The target is a NIPSNAP domain-containing protein from Sphingomonadales.

Target sequence: MIRKISTTIAAAAFMLTAVPAYSQDAEQARTTYRIEFLKLKAGQQERWIELGEKYFGPATDAAGQKQPDVHYLMSGPWDIMMVMEMPRGMAMLDSHNPPERAAFRAAFEKVAGGKEAAEKLFAEDDAIVTESMVLYSHTHP

Starting nanobody, numbered sequentially along the chain like the target: QVQLQESGGGLVQAGGSLRLSCAASGNLASLREMGWYRQAPGKEREFVAAIESPLSLLYADSVKGRFTISRDNAKNTVYLQMNSLKPEDTAVYYCASLRYDYWGQGTQVTVSS

Computed backbone of the complex, before any changes:
Amino acid sequence: MIRKISTTIAAAAFMLTAVPAYSQDAEQARTTYRIEFLKLKAGQQERWIELGEKYFGPATDAAGQKQPDVHYLMSGPWDIMMVMEMPRGMAMLDSHNPPERAAFRAAFEKVAGGKEAAEKLFAEDDAIVTESMVLYSHTHP
Amino acid sequence: QVQLQESGGGLVQAGGSLRLSCAASGNLASLREMGWYRQAPGKEREFVAAIESPLSLLYADSVKGRFTISRDNAKNTVYLQMNSLKPEDTAVYYCASLRYDYWGQGTQVTVSS
């Protein structure tokens, strides 16, 4: 949807350190997820969906990244839950600037029609989203 | 357009404390994802801390338990409280907007032994 992976890219605070480790598959291939909850300004859900379909989704696809699963919540205090798979797990929070963040920004600027247009769309999305919460999870069998 | 300005750096003895501030101008209400980075002489810029929401705080292992990131939306300001400072914390500290890839000019922190 609108912010399917942009928040993930913004969560590209991908900062955690390189570990000088044996490349060891420490356990079975567990999947790491970023889960984001959003509250939207009243009356803006259709616009939020439109931003996702027109700009954020296409930019995610153009960057070669997987769009989040978007849930329109029917109860509780949140309007949207987005679940984004993190293919490199918590390493995507590496202290180095992750390539996913750069790739999405480049794709988004192209989809939006330039850097200024992209910044306006980010600002509009930020104005629509009045609260958010981010969690990280992984699965076990 | 967002501009970020850091302040609060300076010289401090090991074991001391500093509080850095990052004032945003323009539309900080559009900036939900903020972070602090640092760069020591001759080294690459490295992550220190990020805030993605009031309940989603991330820290580098080297600062966990000593540094605290916080945000005051009413003042359009992000803070980094740095306690138990070590000489290894000496660096220029940068505030960043993670969504927009905007960076401040940096504030120098020097920790003497």

All structures and outcomes described here are computed predictions, and none has been measured in an experiment.

The first mutant combines S53->I and L58->P in the binder's CDR2, and is predicted to diminish binding sharply. In the starting design, S53 rests against target M133 and L58 against target L93. The mutant has no reliable pose, though a bulkier isoleucine or a backbone-constraining proline could each disturb this loop. The starting design remains the current lead.

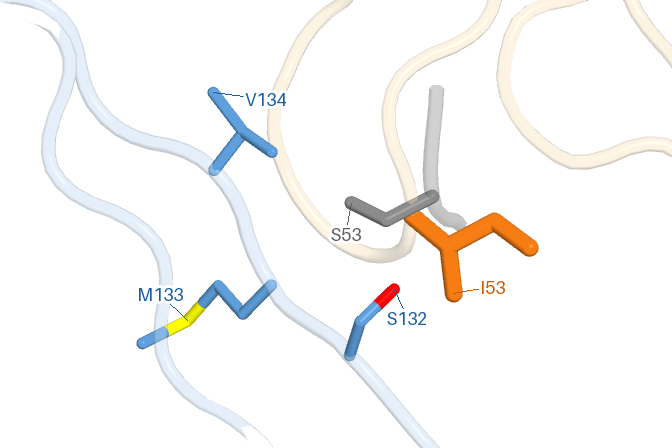
S53->I near target S132, M133 and V134, with the old side chain in gray, the new one in orange and target residues in blue. The close-ups each come from a single predicted structure, whose polar contacts are dashed; the description keeps to bonds found in a majority of the models.

With A50->L in CDR2 and Y100->N in CDR3, expected affinity is about unchanged. L50 only grazes target L93. N100 keeps the hydrogen bond to target D126 but gives up the tyrosine's packing on E119 and F122 and its bond to the A123 backbone. The pose shifts, and binder Y102 loses its bond to target E119. These contacts may be dispensable, but neither mutation is kept.

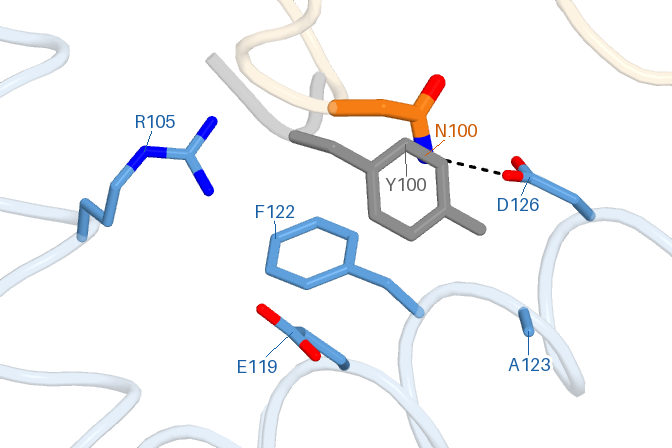
Y100->N beside target R105, E119, F122, A123 and D126.

Pairing R32->H in CDR1 with S53->I is expected to reduce affinity greatly, and the complex cannot be modelled with confidence. Binder R32 forms salt bridges with target E36, D125 and D126, which a shorter, mostly neutral histidine would struggle to match. The isoleucine, which replaces a serine lying against target M133, could also be responsible.

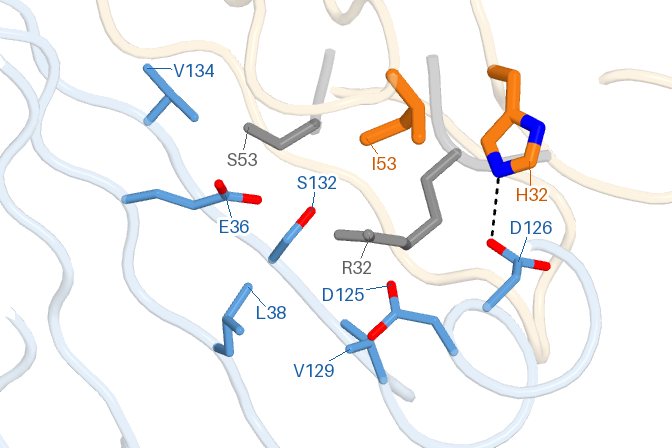
R32->H and S53->I with target E36, D125, D126, V129 and S132.

The CDR1 mutations S30->R and L31->G are predicted to diminish binding severely. Binder S30 sits against target D126, which L31 only brushes. Glycine may loosen the loop, but with no dependable pose the cause is unclear.

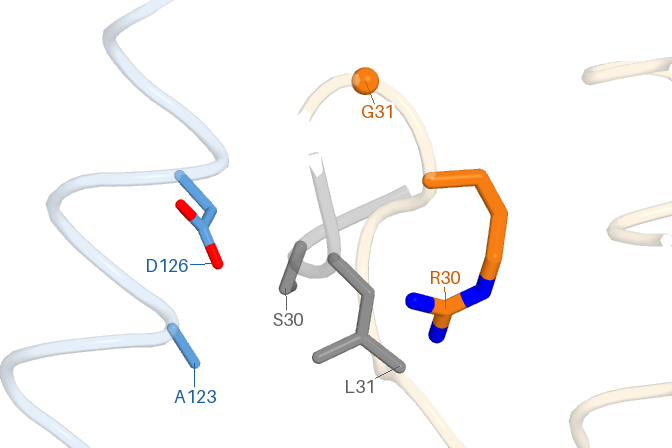
S30->R and L31->G, overlaid on the earlier pose, near target A123 and D126.

A large drop in affinity is expected from D101->R with Y102->A in CDR3. Binder D101 makes a salt bridge with target R105, and Y102 hydrogen-bonds to target E119. No convincing pose emerges, plausibly because the charge reversal sets one arginine against another while alanine removes the hydrogen bond.

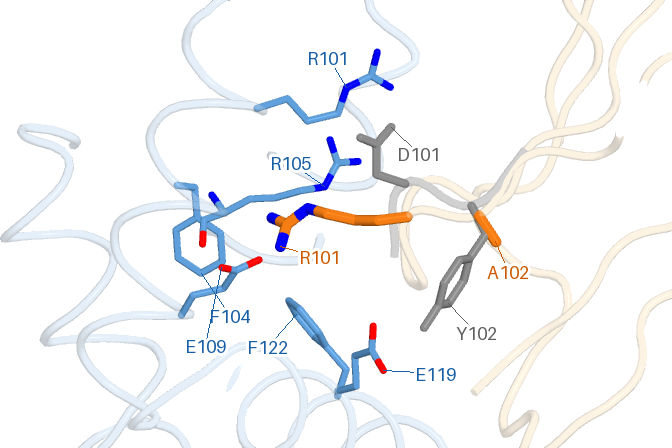
D101->R and Y102->A, overlaid on the earlier pose, near target R101, R105 and E119.

S30->I together with R99->V is predicted to diminish binding strongly and leaves the docking uncertain. Binder R99, in CDR3, pairs with target D125 and D126 and lies against A10 and F122, while S30 also touches D126. Two hydrophobic replacements probably suit this acidic patch poorly.

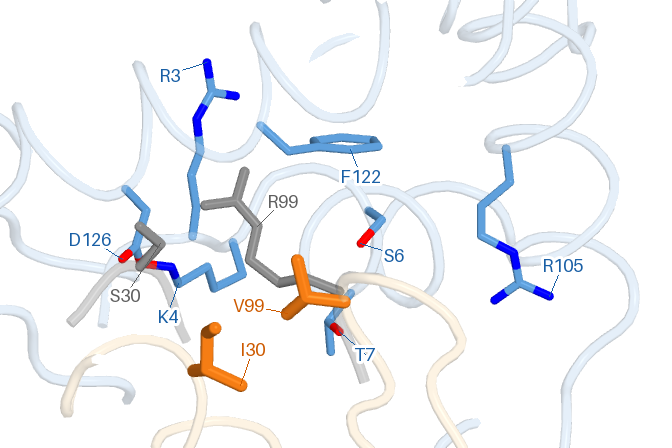
R99->V and S30->I with target R105, F122 and D126.

The CDR3 mutant carrying L98->I and Y102->M is expected to reduce affinity greatly. Binder L98 bonds to target R105 through its backbone, which a β-branched isoleucine might distort, and methionine lacks the hydroxyl that Y102 offers target E119. Without a trustworthy pose, neither explanation can be checked.

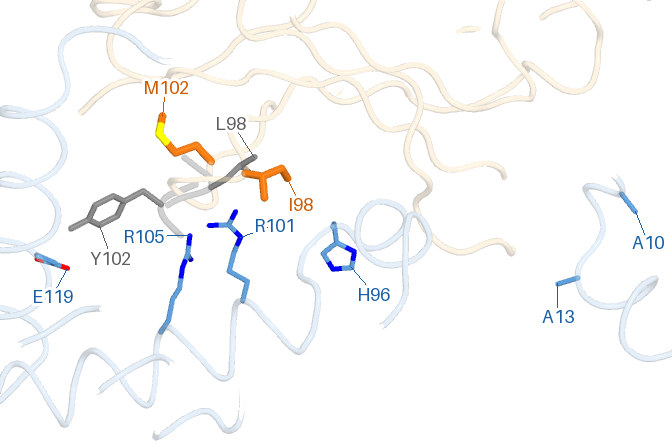
L98->I and Y102->M with target H96, R101, R105 and E119.

For R99->I plus Y100->L, predicted binding is greatly diminished and no pose is well supported. Aliphatic side chains can supply neither the arginine's salt bridges to target D125 and D126 nor the tyrosine's hydrogen bond to D126. Both carboxylates would be left with fewer polar partners.

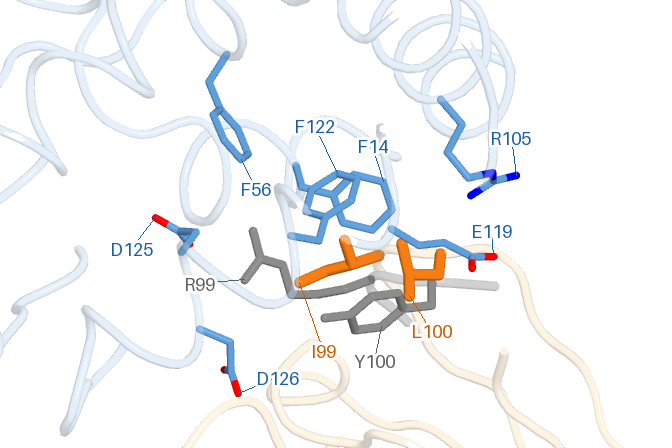
R99->I and Y100->L near target E119, F122, D125 and D126.

Combining L31->F with R99->D is expected to reduce affinity steeply. Binder L31 has only a glancing contact with target D126, whereas R99 is paired with both D125 and D126. The mutant cannot be placed reliably, and repulsion among three aspartates is a likely contributor.

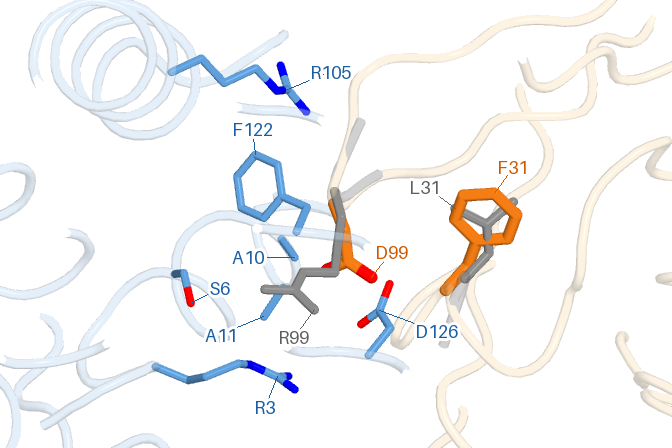
R99->D and L31->F, overlaid on the earlier pose, near target A10, F122 and D126.

In CDR2, E52->S with L55->N is predicted to boost binding greatly. Binder E52 had a salt bridge to target R34 and a hydrogen bond to Y136. In the shifted pose, the smaller S52 nestles against target M133 and V134 and bonds to the V134 backbone, while N55 gives up the leucine's contact with M133.

Binder E33 now touches target V134 and bonds to Y136, and binder Y100 and Y102 let go of target E119. A short polar side chain may let the loop settle closer to the target strand, although the two mutations are not tested separately. This mutant becomes the current lead.

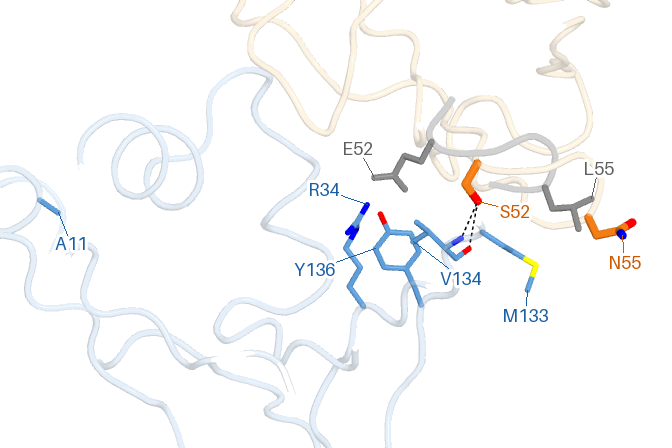
E52->S and L55->N with target R34, M133, V134 and Y136.

On this background, S52->E with R99->N is expected to reduce affinity sharply, and the pose becomes uncertain. The mutant removes both the serine that bonds to the target V134 backbone and the positive charge facing target D125 and D126, so either loss could matter.

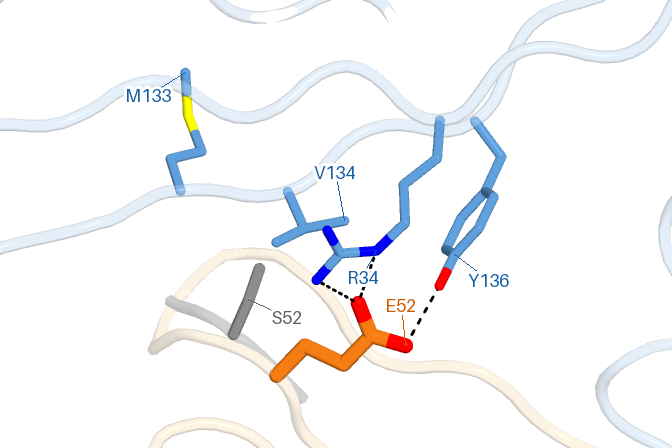
S52->E beside target R34, M133, V134 and Y136.

R32->K and R99->Y together are predicted to diminish binding substantially. K32 still touches target V129 and pairs with D126, but loses the salt bridges to E36 and D125. Y99 touches target A11 and hydrogen-bonds to D125, in place of the arginine's salt bridges and F122 packing. Arginine's broad guanidinium group seems better suited to engaging several carboxylates at once.

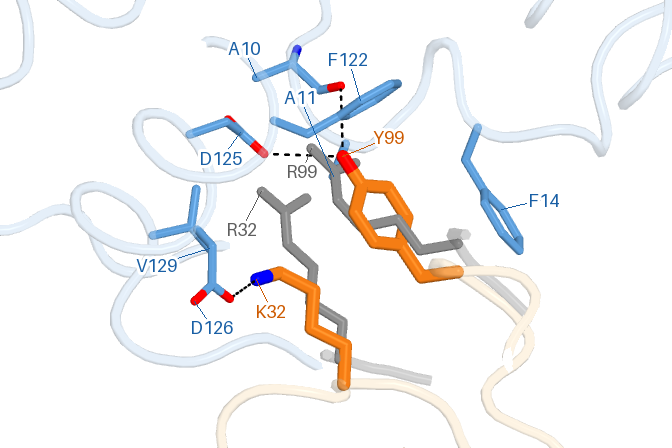
R99->Y and R32->K with target A11, F122, D125, D126 and V129.

The mutant with S30->R in CDR1 and S56->G in CDR2 is expected to enhance affinity. R30 lies against target D126 as the serine did, with no salt bridge, though its charge may complement the acidic surroundings. G56 loses the serine's bond to the target V134 backbone and only skims M133, V134 and L135.

New contacts form elsewhere: binder S53 makes a backbone-to-backbone bond with target S132, binder A96 meets target H96, and the binder Y100 backbone bonds to target R101. Glycine may help CDR2 align with the strand, but the credit cannot be divided. Both mutations are carried into the current lead.

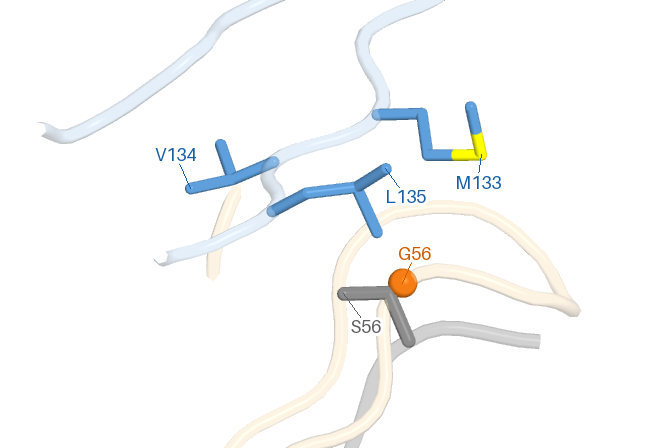
S56->G next to target M133, V134 and L135.

S52->E alongside L57->T is predicted to diminish binding greatly. Position 57 has no stable target contact either way. E52 regains the salt bridge to target R34 but lacks the serine's bond to the V134 backbone. As the pose shifts, binder R30, R32 and E33 lose contacts with target D126, E36 and V134 respectively, suggesting that the bridge costs more than it returns.

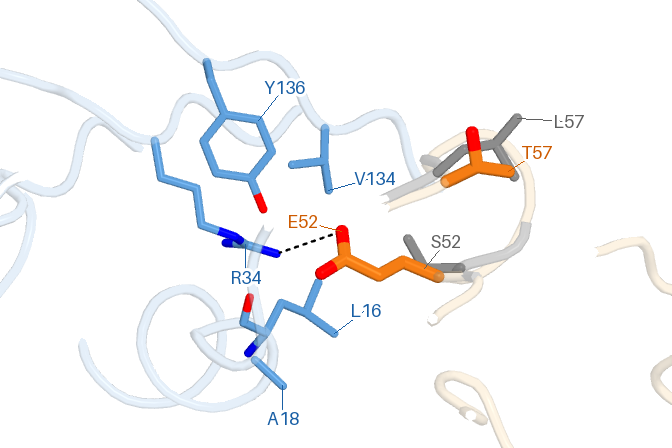
S52->E and L57->T near target R34, V134 and Y136, with the old binder overlaid on the new pose.

A large reduction in affinity is expected for R30->N with S52->E. The mutant removes a positive charge beside target D126 and puts a longer, charged side chain where serine fits against M133 and V134. No credible pose is available to separate these effects.

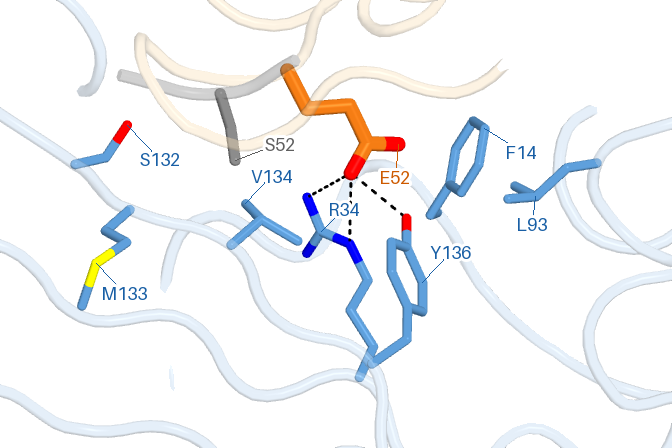
S52->E with target R34, M133, V134 and Y136.

When L31->A accompanies S52->E, the mutant is predicted to diminish binding. A31 gains a faint contact with target D126, and E52 reaches target R34 and Y136 at the expense of the V134 backbone bond. The pose shifts, binder E33 loses its bond to target Y136, and binder R30 leaves target D126. Glutamate again appears to displace useful contacts.

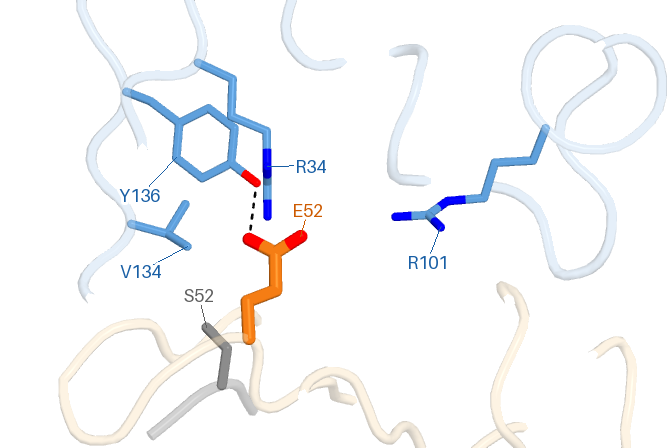
S52->E near target R34, V134 and Y136, with the old binder overlaid on the new pose.

S53->D in CDR2 with L98->Y in CDR3 is expected to reduce affinity considerably. D53 makes backbone bonds to target S132 and M133 but loses the serine's hydrogen bond to E131, which may repel it. Y98 adds packing on target R34. Binder D101 trades its contacts with target N97 for a salt bridge to target R101, and binder Y100 loses its backbone bond to that arginine. The gains apparently do not cover the losses.

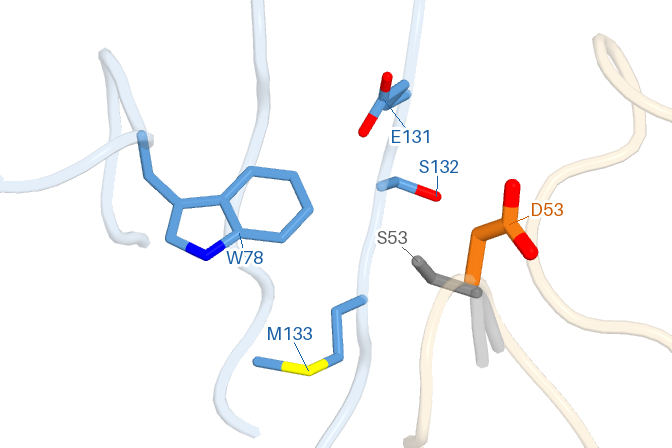
S53->D beside target W78, E131, S132 and M133.

Introducing S52->K and G56->D is predicted to diminish binding severely, with no reliable pose. Both replaced binder residues are small and lie along the target strand at M133 and V134, where larger, charged side chains probably do not fit. The current lead stands.

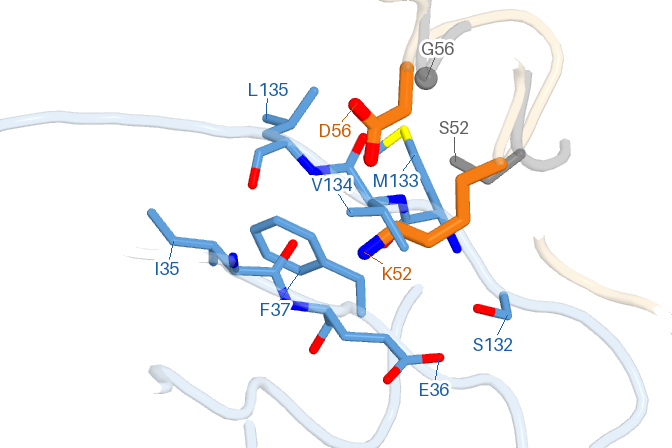
S52->K and G56->D, overlaid on the earlier pose, near target M133, V134 and L135.

The best design overall carries S30->R, E52->S, L55->N and S56->G. It is expected to enhance affinity greatly over the start, and its modelled interface is moderately confident.

Final sequence: QVQLQESGGGLVQAGGSLRLSCAASGNLARLREMGWYRQAPGKEREFVAAISSPNGLLYADSVKGRFTISRDNAKNTVYLQMNSLKPEDTAVYYCASLRYDYWGQGTQVTVSS

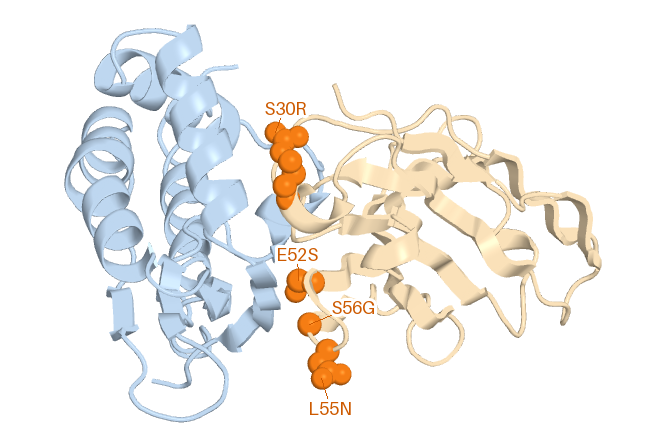
The final complex, with the target in pale blue, the binder in pale orange and side chains that differ from the start as orange spheres.

The predictions favor a binder with arginines at 32 and 99 facing the target's acidic patch of E36, D125 and D126, supported by a hydrogen-bonding side chain at 100. Along the target strand from E131 to Y136, they favor small CDR2 residues: serine at 52 for the V134 backbone, serine at 53 for E131, and possibly glycine at 56. Binder E33 engages target R34 and Y136, and L58 covers target M90 and Y136. Binder D101 hydrogen-bonds to target H96 and N97, while the unmutated framework residues Y37, F47 and W103 pack around target L93 and H96.

The predictions disfavor replacing either key arginine, placing long charged residues at 52, or putting bulky or acidic ones at 53. Because every mutant pairs two mutations, these preferences are inferences, best supported at 52 and 99, where the pattern recurs with different partners.